# Mutating an antibody Fv against a bacterial acyl carrier protein

The target was a bacterial acyl carrier protein: MNSMHAEIRSFVVTNFLFGDTSRAPGDADSLLATGVVDSTGVLELVEFLEGDLGVPVADHETVPANLDSIDNIARFVDKKRAGVSA

The starting Fv, with heavy chain (HC) and light chain (LC) each numbered sequentially: VH: EVQLVESGGGLVQPGGSLRLSCAASGFNSDYDTVHWVRQAPGKGLEWVASIDLYLGRTYYADSVKGRFTISADTSKNTAYLQMNSLRAEDTAVYYCARDDGKSLYLLYMAYWGQGTLVTVSS VL: DIQMTQSPSSLSASVGDRVTITCRASQSIRRGFAWYQQKPGKAPKLLIYSASKLQSGVPSRFSGSRSGTDFTLTISSLQPEDFATYYCQQYRSYPFTFGEGTKVEIK

Modelled complex:
Amino acid sequence: MNSMHAEIRSFVVTNFLFGDTSRAPGDADSLLATGVVDSTGVLELVEFLEGDLGVPVADHETVPANLDSIDNIARFVDKKRAGVSA
Amino acid sequence: EVQLVESGGGLVQPGGSLRLSCAASGFNSDYDTVHWVRQAPGKGLEWVASIDLYLGRTYYADSVKGRFTISADTSKNTAYLQMNSLRAEDTAVYYCARDDGKSLYLLYMAYWGQGTLVTVSS
Amino acid sequence: DIQMTQSPSSLSASVGDRVTITCRASQSIRRGFAWYQQKPGKAPKLLIYSASKLQSGVPSRFSGSRSGTDFTLTISSLQPEDFATYYCQQYRSYPFTFGEGTKVEIK
């Protein structure tokens, strides 16, 4: 659980903040509203989930409730790994 | 079912202004992105501008920055392209297009209007 | 900006032929890529999104593939209604850009 948040947080900082940990969002902060991730960055996030974490992401699952914070992403990954599909 | 209808095209002199409208049935403001794409006679497609209806962010091609403004009125299911300081090279059929509104990252153009012709000529 | 280089600019083919159109991105766009079909006097129509996913209602003779920055549209058995101009497009980052088009004509 903490390892999953850390992995997601590391991806966000590396890919959208260019390694600047001082600008890292809080785990509940909106990635879209804070401007950390724009709409084209959601594509990179989906590629990370599928490629690095092995989590298949259906088109209808790419919504803010699943993806708009580190907390949301972690819960989504946990659900997918437990076999709960959307 | 999503349907898009452009209007507002016509003949205008260089330096003039024109406002295009894109009326839609079934806009979903949660995740929709609206695009304007133009096609000069006998030429290919050129992306012009986009508006992300979820957060209201706008994006423009360099060729139109500072001259064109994209906007939307979700209560009327209508997007707009205000075109100022028009030039001959802006002559084209202008299409509005949108994604399917089901997700945040599907920015491809799933639905297209029929287009409206803008002619900029002295 | 990401340039999309499409080839060939035109081709002639017969009904039943296998047709291949290619598009190259000037930098990595991963799966932020689509194919469109346009017939004269009509708006473009989406065929393929995310490089290889077939849009609903598009015949299964159309397919897309990706190898690095090279993208391919294949029509496995060309039909009379497939004579049109085809455009590739990247939507990975703004500004979005299209290829210059490939006109497919009857031989």

All structures and changes in binding described here were computed, not measured.

## LC CDR3 and the neighbouring loops

The first mutant was LC R92T. The arginine lay against target L43 and formed a salt bridge with E44. Predicted binding strength seemed level with the starting design, which remained the current lead. The threonine only grazed target T40, so the bridge was apparently dispensable.

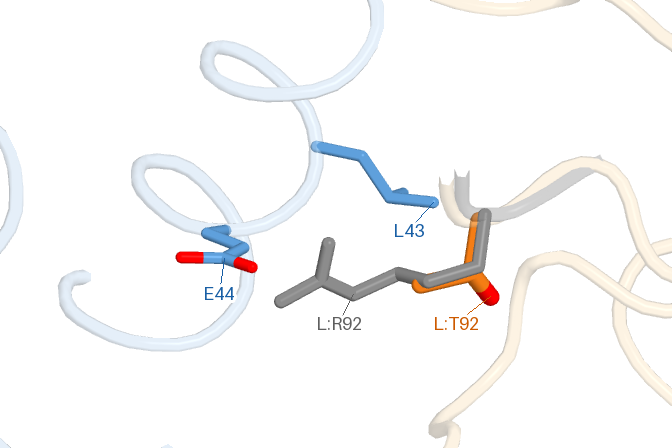
LC R92T near target L43 and E44, with the old side chain gray, the new one orange and target residues blue. Here and below, any dashes link polar atoms that lie close in one sampled model; the text counts only contacts that most of the models share.

HC Y59F/LC R92Y replaced the same arginine, along with a tyrosine that brushed target D38. The predicted bond with the target was weaker than in the current lead. No reliable pose emerged, leaving it open whether the missing hydroxyl or the added ring was responsible.

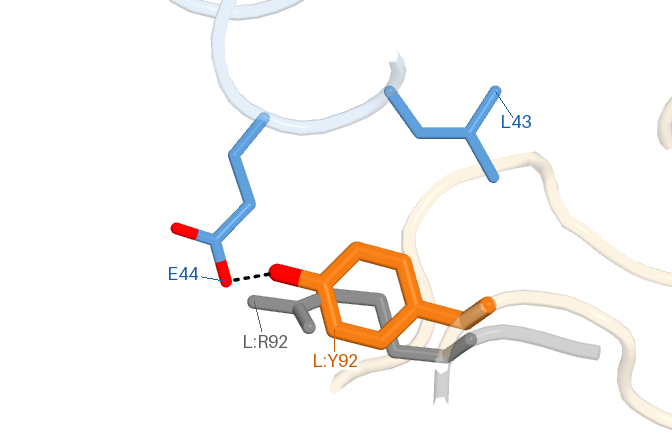
LC R92Y near target L43 and E44.

HC L106S/LC S93A changed a leucine resting on target D59 and a serine at the edge of target T40. Predicted binding went down. This complex could not be placed with confidence either, so neither swap could be singled out.

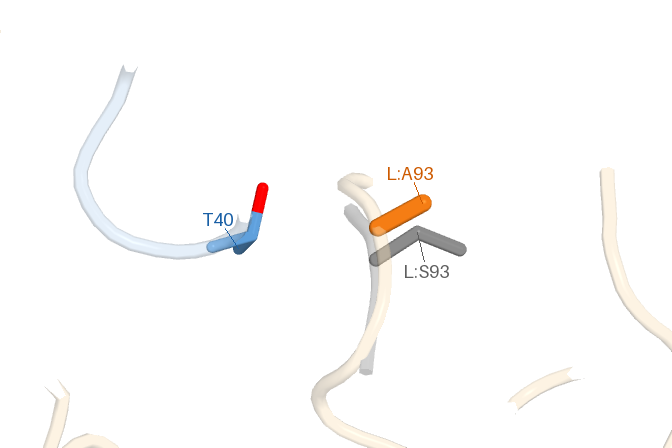
LC S93A near target T40.

## HC CDR3 against the target helices

HC Y105R removed a ring that covered target V42, L43, V46 and T62 and hydrogen-bonded to D59. The mutant was predicted to hold on about as tightly as the current lead, and was set aside. The arginine packed only against L43, while HC S103 gained a hydrogen bond to the target D59 backbone. A positive charge near acidic residues may have offset the lost packing.

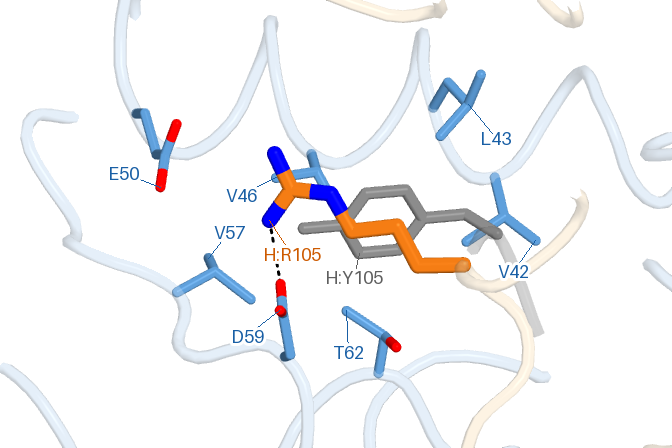
HC Y105R among target V42, L43, V46, E50, V57, D59 and T62.

HC Y105I/LC R30A/LC R92T revisited positions 105 and 92 and also removed an arginine paired with target E47. Predicted binding strength seemed higher, and this became the current lead. HC I105 sat against target V42, L43, D59 and T62, and LC A30 against L43. New hydrogen bonds joined HC S103 to the target D59 backbone, the HC L104 backbone to S39, and LC R31 to the V57 backbone. Smaller side chains may have let the loops settle better, though no single swap could be credited.

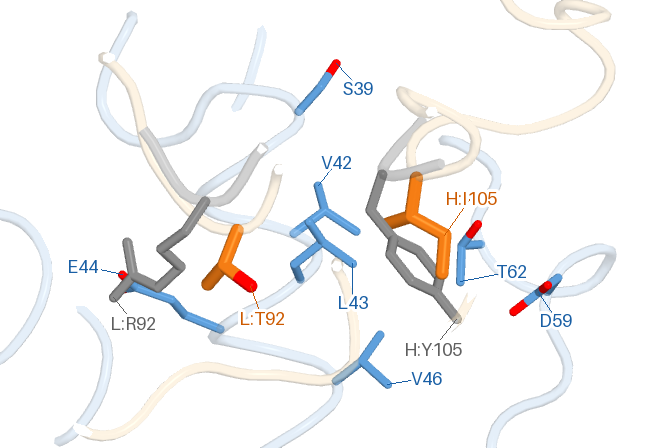
HC Y105I and LC R92T with target S39, V42, L43, E44, V46, D59 and T62.

HC L107I altered a leucine lying over target S39 and T40. The modelled bond with the target was stronger, making this the current lead. The isoleucine kept the S39 contact, and HC S103 now nestled against target T62. Branching nearer the backbone perhaps shaped the loop more favorably.

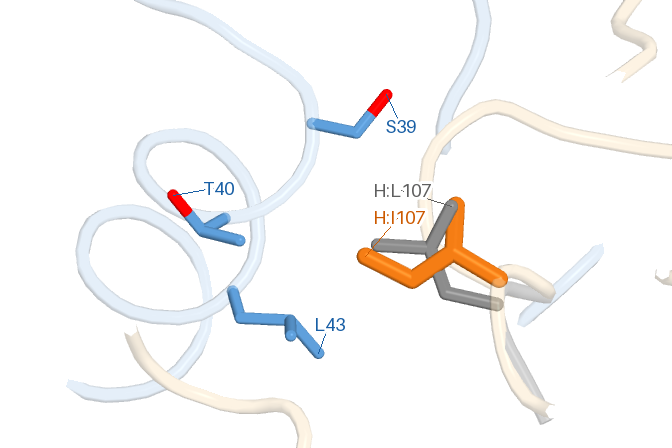
HC L107I beside target S39, T40 and L43.

HC S103D replaced the serine that hydrogen-bonded to target T62 and the backbone of D59. Predicted binding fell, and the swap was dropped. The aspartate kept the bond to T62 but not to D59, and HC D52 lost its bond to target S39. A carboxylate cannot donate a hydrogen bond as a hydroxyl does, and it probably also repelled D59.

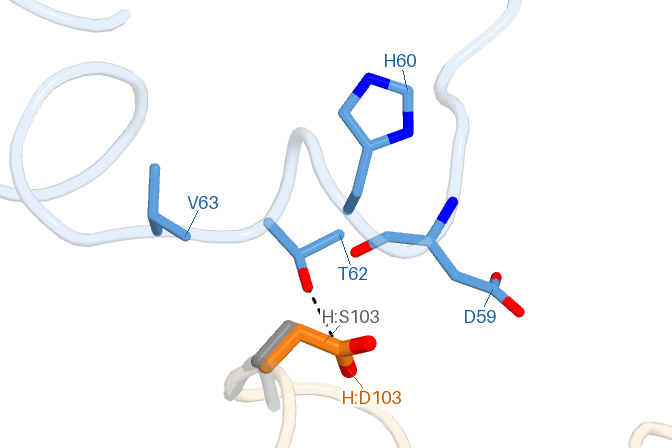
HC S103D near target D59, H60, T62 and V63.

HC D99N changed a residue with no persistent target contact. The mutant was predicted to hold on far more tightly and became the current lead. The asparagine made no steady contact either, and LC R31 even lost its bond to target V57, so the contacts did not explain the gain. Removing a negative charge near an acidic target may have helped, or the loop may have been better supported internally.

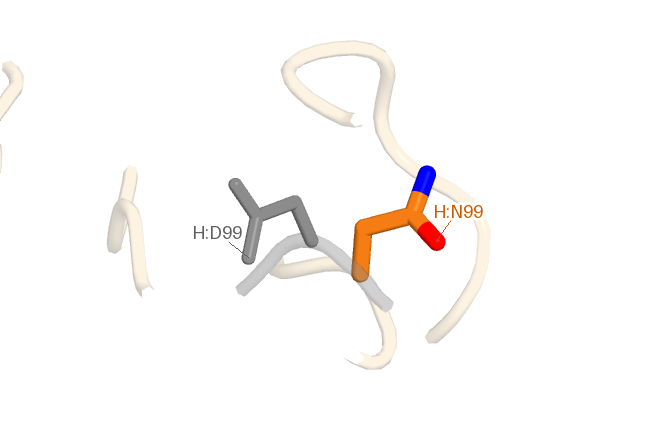
HC D99N, with no target residue close enough to be drawn.

## The flanking loops and the region around target S39

HC Y31W/LC G32M enlarged a tyrosine resting on target P64 and a glycine skimming target L43. Predicted binding strength seemed far lower than for the current lead. The methionine packed against L43, but the tryptophan found no stable partner. Hydrogen bonds from HC Y59 to target D38 and from the HC L104 backbone to S39 disappeared, suggesting that added bulk at one or both sites had shifted the pose.

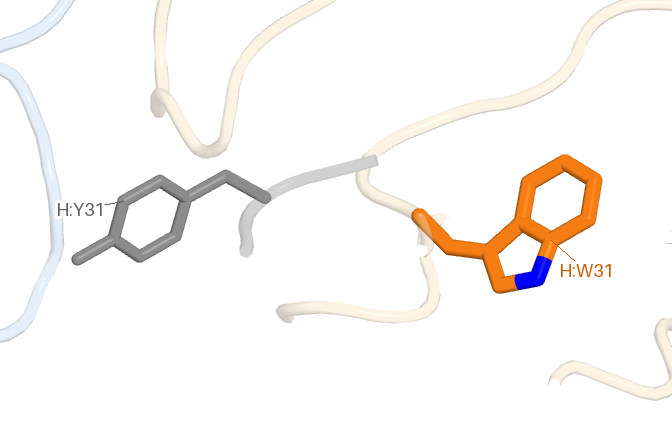
HC Y31W, with the old binder laid onto the new pose and no target residue close enough to be drawn.

HC R57F replaced an arginine in light contact with target G35 and D38. The computed bond was about as strong as in the current lead, which was retained. The ring settled onto G35 while HC L55 lost contact with D38, plausibly an even trade.

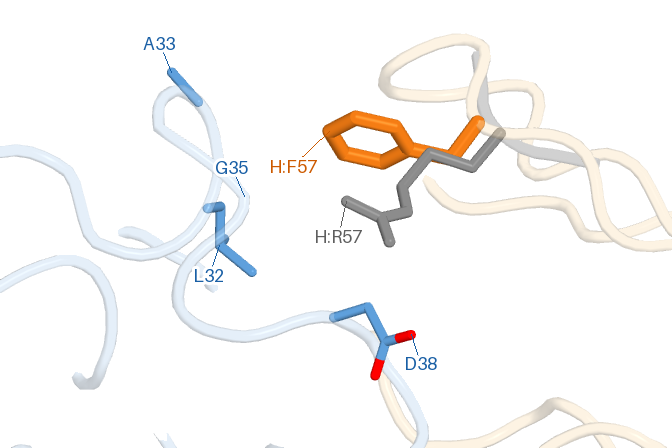
HC R57F near target L32, A33, G35 and D38.

HC I107V trimmed a methyl group from the isoleucine, which in the current lead met both target S39 and T40. Predicted binding dropped sharply. The valine only grazed S39, T40 and L43. Although HC R57 gained a bond to the target V37 backbone, the HC L104 backbone bond to S39 was lost, as was packing at P64 and D38. Since leucine had also trailed isoleucine, this site seemed to need both length and the right branching.

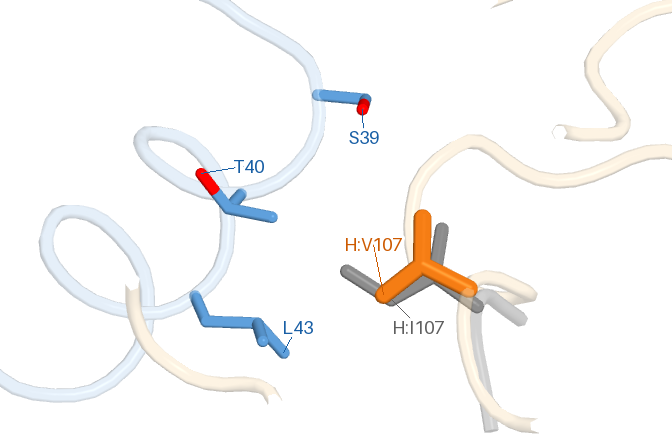
HC I107V beside target S39, T40 and L43.

HC D52M/LC Y91S/LC S93L changed an aspartate hydrogen-bonded to target S39, a tyrosine lying against L43 and a serine just reaching T40. The mutant was predicted to hold on far more loosely than the current lead. It had no trustworthy pose; losing the hydrogen bond, losing the ring or crowding T40 could each have contributed.

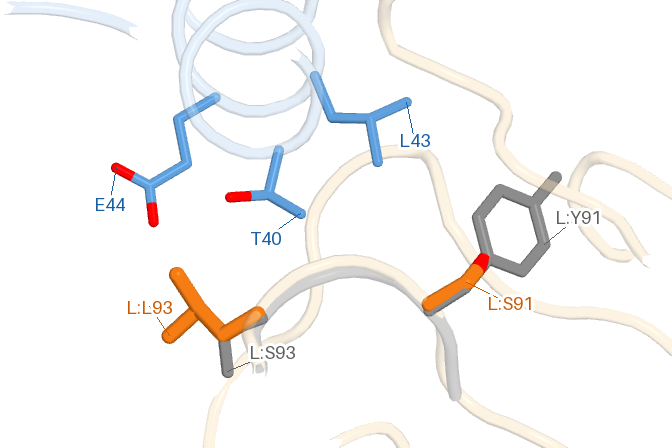
LC Y91S and LC S93L near target T40, L43 and E44, with the mutant laid onto the earlier design's pose.

HC D52S/HC S103K/LC T92Y altered that aspartate again, the serine bonded to target D59 and T62, and the threonine grazing T40 and L43. Predicted binding strength seemed far lower, again without a dependable pose. Lysine may have been too long for the serine's niche, but the other two swaps were equally plausible causes.

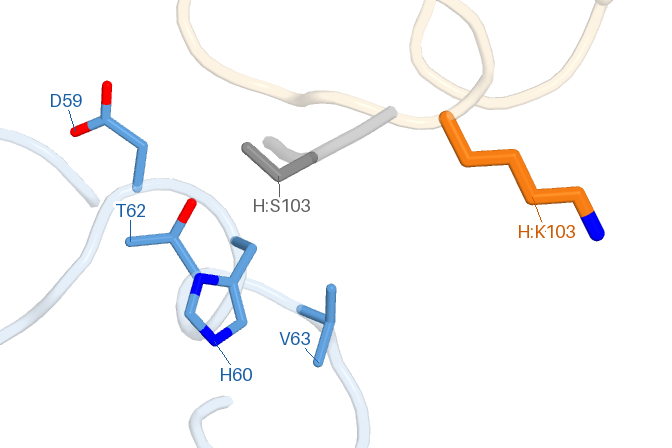
HC S103K near target D59, H60, T62 and V63, with the mutant laid onto the earlier design's pose.

## The acidic edge at target E47 and D59

HC T33V/HC L106S changed a threonine with no lasting target contact and a leucine that now only brushed target D59. The predicted bond was stronger, and this became the current lead. Neither new side chain held a steady contact. Instead, LC S50 hydrogen-bonded to D59 as the LC K53 salt bridge to it vanished, and LC R31 regained the target V57 backbone. The benefit was probably indirect, and because HC L106S had earlier appeared in a mutant predicted to bind less well, its value may have depended on context.

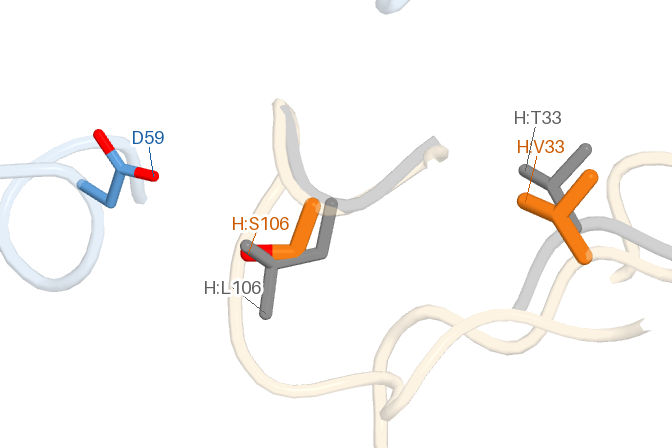
HC L106S and HC T33V, with target D59.

HC S106L/LC A30R restored two starting residues, replacing a serine without steady contact and an alanine against target L43 and E47. Predicted binding went down. The leucine returned to target D59, where LC K53 again took over from LC S50. The arginine met E47 through packing and a backbone hydrogen bond, but the LC R66 salt bridge to E47 was lost. One or both larger side chains may have displaced better partners.

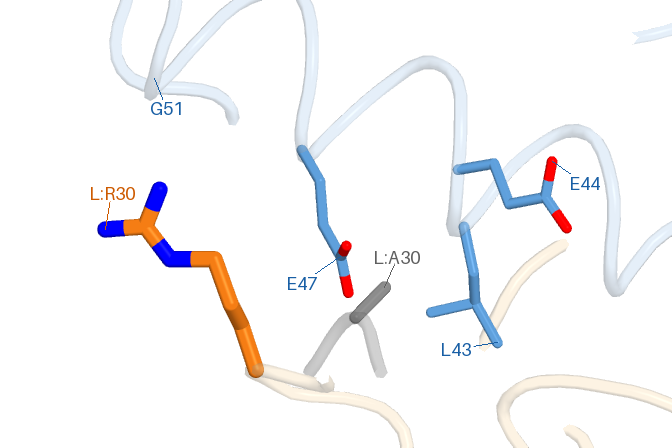
LC A30R near target L43, E44, E47 and G51.

## What this target wants

The best design overall carried HC T33V/D99N/Y105I/L106S/L107I and LC R30A/R92T, and was predicted to bind far more strongly than the start, with a confidently modelled interface.

Its sequence was: VH: EVQLVESGGGLVQPGGSLRLSCAASGFNSDYDVVHWVRQAPGKGLEWVASIDLYLGRTYYADSVKGRFTISADTSKNTAYLQMNSLRAEDTAVYYCARNDGKSLISIYMAYWGQGTLVTVSS VL: DIQMTQSPSSLSASVGDRVTITCRASQSIARGFAWYQQKPGKAPKLLIYSASKLQSGVPSRFSGSRSGTDFTLTISSLQPEDFATYYCQQYTSYPFTFGEGTKVEIK

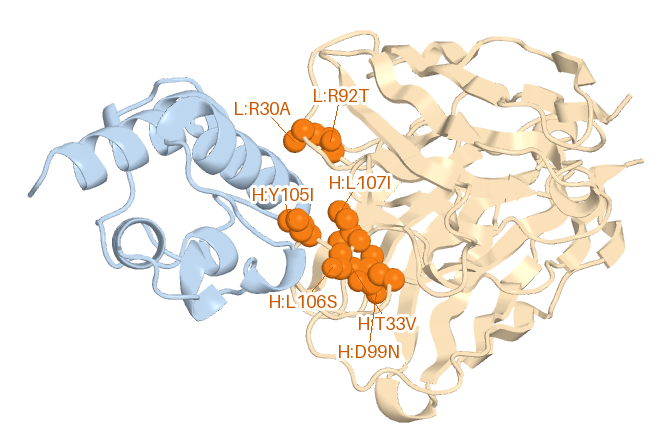
The final complex, with the target pale blue, the binder pale orange and side chains differing from the start as orange spheres.

The predictions favored an aliphatic core in HC CDR3: L104 and I105 over target L32, V42, L43 and T62 to P64, and isoleucine at 107 against S39. They favored a small hydrogen-bond donor at HC 103 for target D59 and T62, and neutral asparagine at HC 99. Around this core, HC Y31 and Y54 covered target P64, LC Y91 met L43, and LC Y94 and F96 met T40.

The acidic rim was best served in the models by LC R31 at target E50 and D59, LC S50 at D59 and LC R66 at E47. Arginine was dispensable at LC 92 and HC 57, and small residues at LC 30 and HC 106 were favored in combination with other swaps.

The predictions argued against aspartate at HC 99 or 103 and valine at HC 107. Less certainly, since these were tried only in combination, they disfavored replacing HC D52 or LC Y91, adding bulk at HC 31 or LC 32, and placing tyrosine at LC 92.